# Mutating a minibinder against shikimate kinase

Target, shikimate kinase from Erysipelotrichaceae: MKRKGIMICGLNGAGKSTLGKEIACRWNAEWIDNEQLYFSNEGEYGTFCSSQTAWHRLYARLDDRAQANTPFIYCCVNNEDDDLLSYLDGIVYLSIGKEDSQARIRERSKRQFGTRLAEDKALQEREEAFFESVRRKDTGKIERWVENLERQGVPVLRLDAMASIEANANQIERWIAMIKKNRVETQDIVC

Starting binder, 63 residues: MKFVYLFRDDGGEITYYRVPASLVKPDILSVFPDAIADPDDFDPNNAVSIGQLMDLIQFDDEV

This is the structural model for those sequences.
Amino acid sequence: MKRKGIMICGLNGAGKSTLGKEIACRWNAEWIDNEQLYFSNEGEYGTFCSSQTAWHRLYARLDDRAQANTPFIYCCVNNEDDDLLSYLDGIVYLSIGKEDSQARIRERSKRQFGTRLAEDKALQEREEAFFESVRRKDTGKIERWVENLERQGVPVLRLDAMASIEANANQIERWIAMIKKNRVETQDIVC
Amino acid sequence: MKFVYLFRDDGGEITYYRVPASLVKPDILSVFPDAIADPDDFDPNNAVSIGQLMDLIQFDDEV
Repeated sequence: MKRKGIMICGLNGAGKSTLGKEIACRWNAEWIDNEQLYFSNEGEYGTFCSSQTAWHRLYARLDDRAQANTPFIYCCVNNEDDDLLSYLDGIVYLSIGKEDSQARIRERSKRQFGTRLAEDKALQEREEAFFESVRRKDTGKIERWVENLERQGVPVLRLDAMASIEANANQIERWIAMIKKNRVETQDIVC
Repeated sequence: MKFVYLFRDDGGEITYYRVPASLVKPDILSVFPDAIADPDDFDPNNAVSIGQLMDLIQFDDEV
């Protein structure tokens, strides 16, 4: 059987990267964070590319994983491209409330800037503008997309972002084992 | 040409990146006006973390 990957999606601050790295370590899988797709380190500075180029890079990497028969874990806030579904065993939706998401983004800012955040008024104003801009995003978009996938029969695992990484990783492993067991039974009929 | 300047902090090791400001949507640029500079005027203290930029981009279908 050819190996496939999973997508881990959810709001900013849900902990997708930490969970994705944990699973990638357990599975010896390639971890693909959406941020990685936008940057190249060639030249004097790293460069940032368009979303179209980032999606091209994504599918090139997914095709390489299929060719090598090696698993991947793709982390993103949201990627609604239907072509992606043919690469996935399923989708993990790491659910977090908007207020908890905001709290985690604020905590990241404190870690990033340290005492400067307490002492620099211009930085404080910039960070508040950033938090407000994230708050204004349509956070229901991803929930509606996930609900639509579930109606189509796409395997989705909903996890609580506030649960421990260990507990969530264990649930992912049980879920994938169940999906693969069900496919074996279905292949006896359809294959 | 003006660029938006970015940084990644990798356990204390900071790498700088840039993108032409013309390639970033105006509503995103308006959040970080001090990160926009000509190359000769770049101030590392004004760079925006990559994570913050990606937080704004990932909800929108960016080009």

The binder's first two strands lay against target F39, Y45, G46 and F48. Its second helix and neighboring loops met a largely helical surface that included target R108, Q112, F113 and F130.

All structures and binding effects described here were computed, not measured. Each candidate was compared with the parent sequence, the best design up to that point, and its mutations were carried forward only where stated.

## Helix 2 and its neighbors

The first candidate carried S49->P, in the loop before helix 2, where serine only grazed target Q112. Modeling suggested that the binder gained affinity, and the mutation was kept. Proline packed against target Q112 and F113, probably offering more nonpolar surface while stiffening the loop.

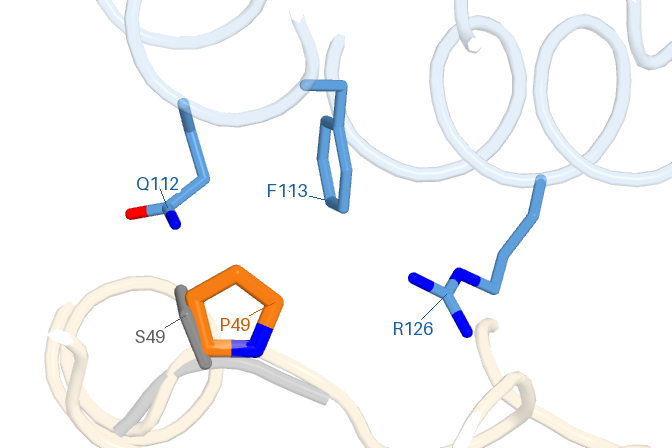
S49->P beside target Q112, F113 and R126, with the old side chain gray, the new one orange and target residues blue. Dashes in these pictures mark polar contacts in a single prediction; only those that persist from model to model count as bonds in the text.

Next, V31->L was paired with D55->T. Binder V31, in helix 1, rested on target A129 and F130, while D55, in helix 2, contacted F130, hydrogen-bonded to N12 and formed a salt bridge with R108. The pair made predicted binding much weaker, and no reliable complex emerged. Losing the charge pair was a plausible cause, though the larger leucine could also have interfered.

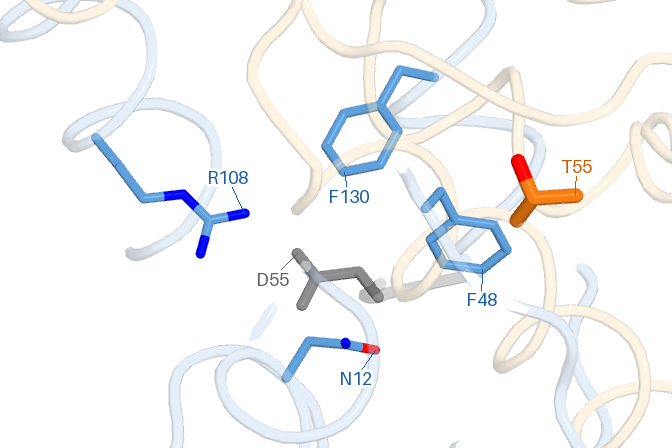
D55->T, laid onto the parent's pose, with target N12, F48, R108 and F130.

Q52->M replaced a helix 2 glutamine that hydrogen-bonded to target E127 and lay against F130. The change was predicted to hurt binding. Methionine touched target F130 and S133, but the binder shifted and lost contacts with F113 and R116. The amide's hydrogen bond had probably helped fix its orientation.

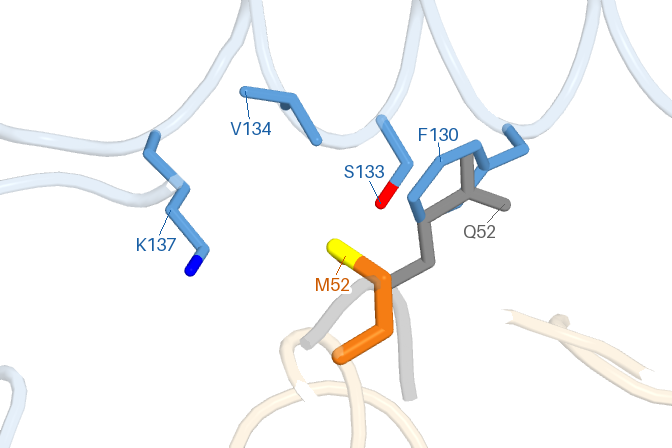
Q52->M, with the parent laid onto the new pose, near target F130, S133, V134 and K137.

## Strand 1 and the loops

Two loop mutations followed, F42->N and E62->D. Binder F42 packed against target Y45, and E62 brushed target W55. In this candidate, the modeled association was weaker than in the parent sequence. The asparagine hydrogen-bonded to target Y45, the aspartate found no stable partner, and the pose moved. A polar contact may have been a poor substitute for aromatic packing, but neither mutation was tested alone.

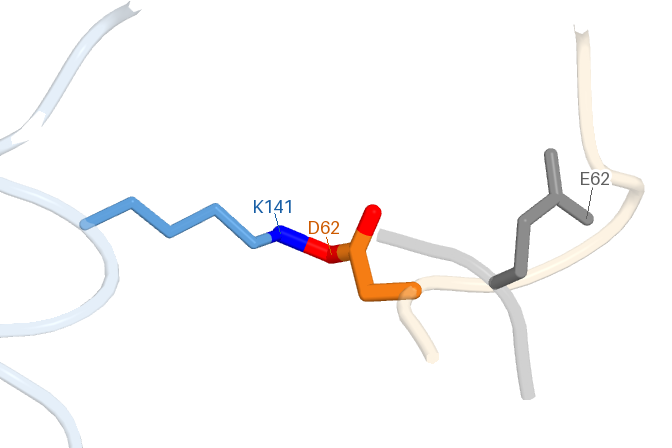
E62->D with target K141.

F7->H altered a strand 1 residue that sat against target Q112 and F113. The modeled complex suggested much looser binding. Histidine scarcely reached target Q112, and the displaced binder lost backbone hydrogen bonds to R116 and R126. This patch apparently needed a more hydrophobic ring.

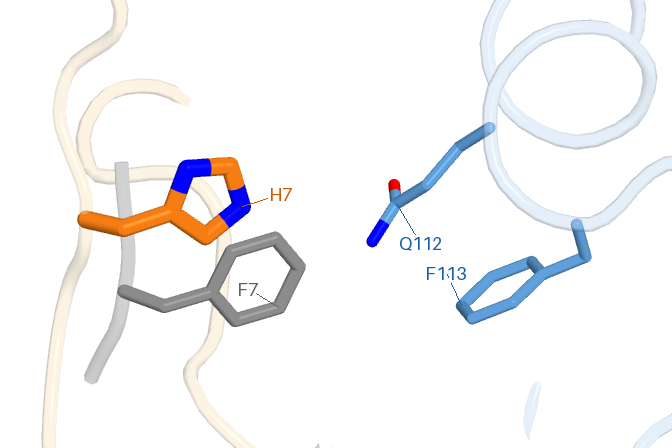
F7->H beside target Q112 and F113.

Q58->E lay just beyond helix 2, where glutamine hydrogen-bonded to target N34 and touched V77. Introducing it was predicted to lower binding sharply, and the complex could not be modeled with confidence. Glutamate has nearly the same shape but is charged and cannot donate a hydrogen bond, so the site probably favored the neutral amide.

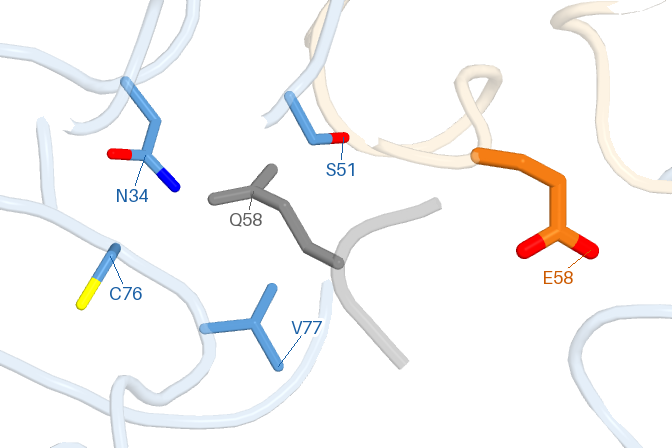
Q58->E, laid onto the parent's pose, with target N34, S51, C76 and V77.

The same glutamine underwent Q58->F, together with L6->M in strand 1, where leucine contacted target F39. Modeling suggested that the binder lost affinity. Methionine still met target F39 and phenylalanine packed against N34 and Y38, but the N34 hydrogen bond and binder D55's salt bridge disappeared. This again fitted a preference for glutamine, although L6->M may have contributed.

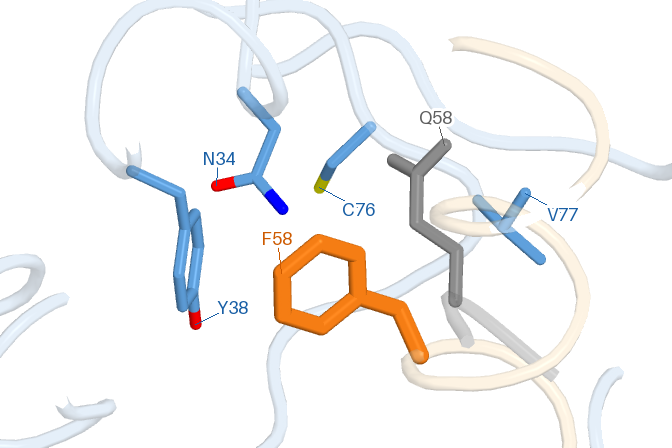
Q58->F among target N34, Y38, C76 and V77.

## Along helix 2 and its flanks

Another candidate combined P49->Q with D55->E, changing the proline on target Q112 and F113 and the aspartate bridging to R108. These mutations made computed binding far weaker, with no dependable pose. Glutamate preserved the charge, so either its extra length, the loss of proline, or both could have been responsible.

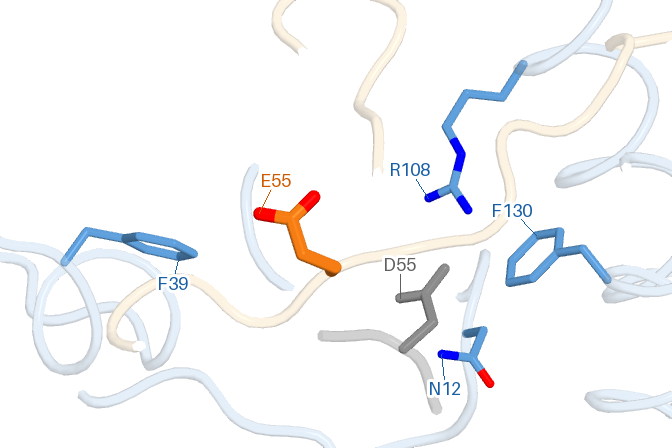
D55->E, laid onto the parent's pose, with target N12, F39, R108 and F130.

I57->V shortened a helix 2 residue resting on target F48, while E62->Q neutralized the glutamate that grazed target W55. The combination was predicted to hurt binding severely, and no credible complex was obtained. The modest original contacts did not explain so large an effect.

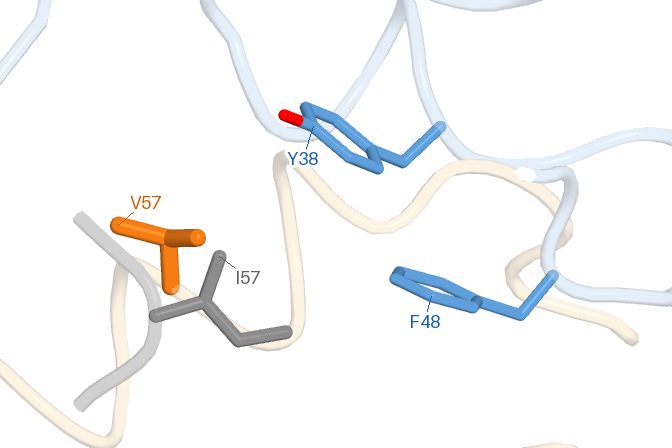
I57->V, laid onto the parent's pose, near target Y38 and F48.

D55->N removed the charge facing target R108, and the accompanying D61->E lengthened a tail residue in marginal contact with target K141. In this candidate, predicted binding was weaker than in the parent sequence. Asparagine only skimmed target N12 and K137, glutamate had no lasting contact, and binder V31 and L56 left target F130. Aspartate's charge and reach together probably suited position 55, although every replacement there came with a second mutation.

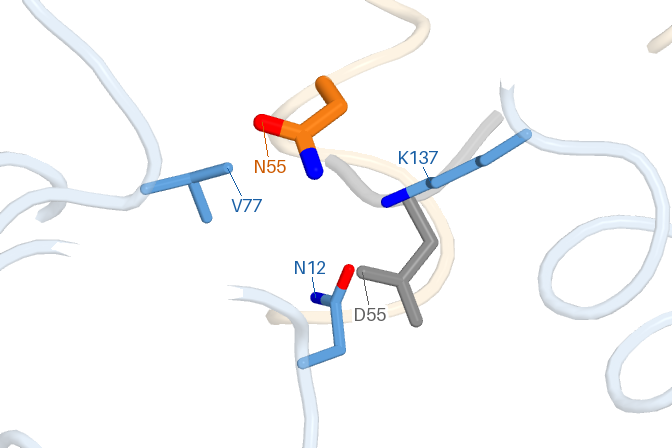
D55->N, with the parent laid onto the new pose, near target N12, V77 and K137.

N45->K and G51->S were then combined. Binder N45, in a loop, made a backbone hydrogen bond to target R116, and G51, in helix 2, barely met target E35. The modeled complex suggested tighter binding, and both mutations entered the parent sequence. Lysine kept the backbone bond, and serine added a hydrogen bond to target Q112, although some strand contacts with Y45 and G46 were lost. The new hydroxyl offered a likely explanation, but its effect was not isolated.

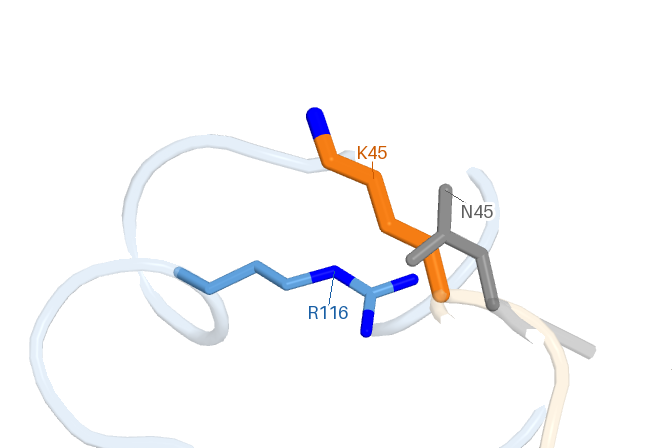
N45->K beside target R116.

## Helix 2 and the tail

F59->L changed a tail residue that, in this parent, lay against target N34, L37, Y38, A54 and W55. Introducing it was predicted to leave binding essentially intact, so the parent sequence stood. Leucine settled instead against target N12, V134 and K137, suggesting an adaptable tail that did not depend on the aromatic ring.

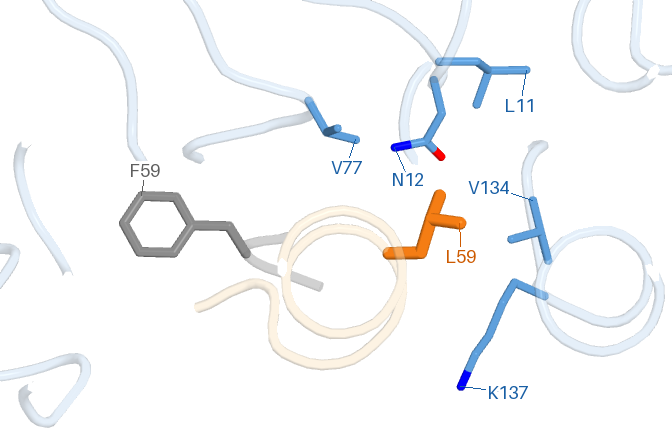
F59->L, with the parent laid onto the new pose, among target L11, N12, V77, V134 and K137.

F59->L was also tried with L23->I, at a loop leucine touching target F48. Modeling suggested that the binder roughly retained its affinity, and neither mutation was adopted. Isoleucine made no persistent contact, and binder L59 met target V77 and K137. Neither original side chain appeared essential.

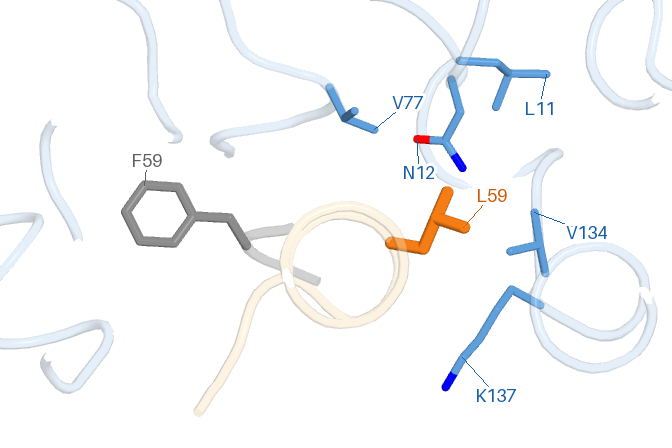
F59->L in the double mutant, with the parent laid onto the new pose, near target L11, N12, V77, V134 and K137.

I50->V, at a helix 2 residue against target E35 and F39, was paired with F59->N at the same tail phenylalanine. Together they made predicted binding stronger, and both were kept. Valine reached target F48 as well as E35 and F39, while asparagine lay against K137. The smaller valine may have seated the helix better, or a polar residue may have suited the tail; the contributions could not be separated.

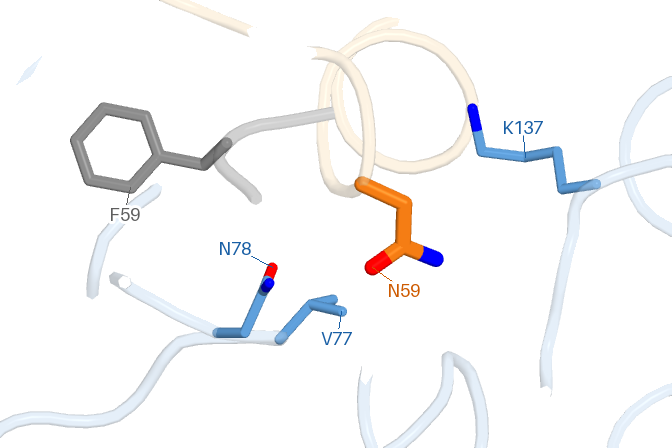
F59->N, with the parent laid onto the new pose, near target V77, N78 and K137.

I57->L changed a helix 2 residue that by then only grazed target Y38, F48 and S51. The change was approximately neutral for predicted binding and was not kept. Leucine had no consistent target contact, suggesting that this side chain contributed little directly in this parent.

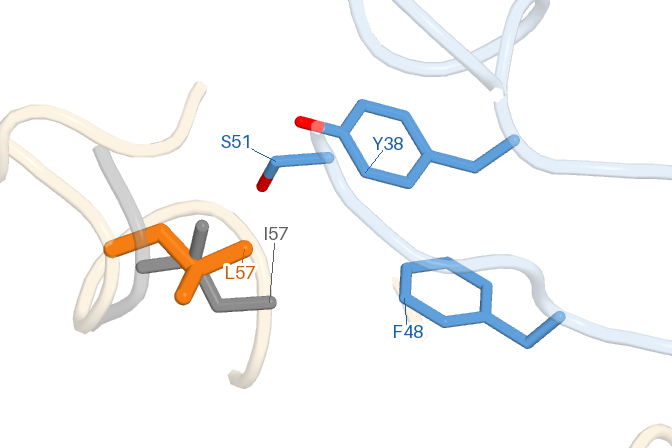
I57->L near target Y38, F48 and S51.

## The assembled interface

The best design carried N45->K, S49->P, I50->V, G51->S and F59->N. It was predicted, with a confidently modeled interface, to bind far better than the starting binder.

Final binder: MKFVYLFRDDGGEITYYRVPASLVKPDILSVFPDAIADPDDFDPKNAVPVSQLMDLIQNDDEV

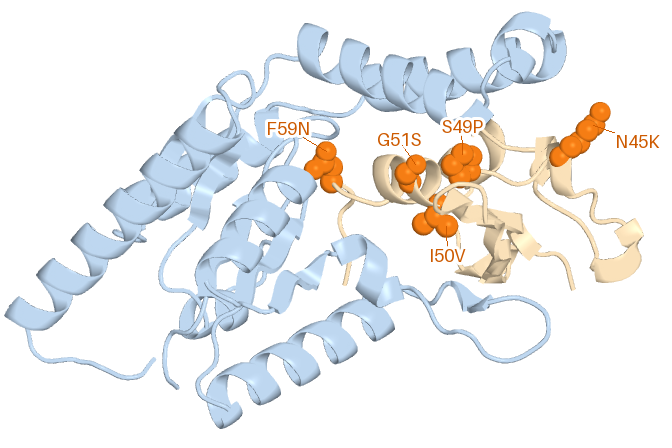
The final complex, with the target pale blue, the binder pale orange and side chains differing from the start shown as orange spheres.

The predictions favored hydrophobic packing on target F113, supplied by binder F7 and P49, and neutral amides at binder positions 52 and 58, hydrogen-bonding to target E127 and N34. Evidence from paired mutations also supported aspartate at binder 55 against target R108, serine at 51 toward Q112, and valine at 50 against F39 and F48. The final model also featured nonpolar binder residues around target F130 and backbone pairing between strand 2 and target G46 and F48.

Binder position 59 accepted aromatic, aliphatic or polar side chains. The predictions argued against a more polar ring at binder 7, a negative charge at 58, and trading interface hydrogen bonds or the R108 salt bridge for packing alone.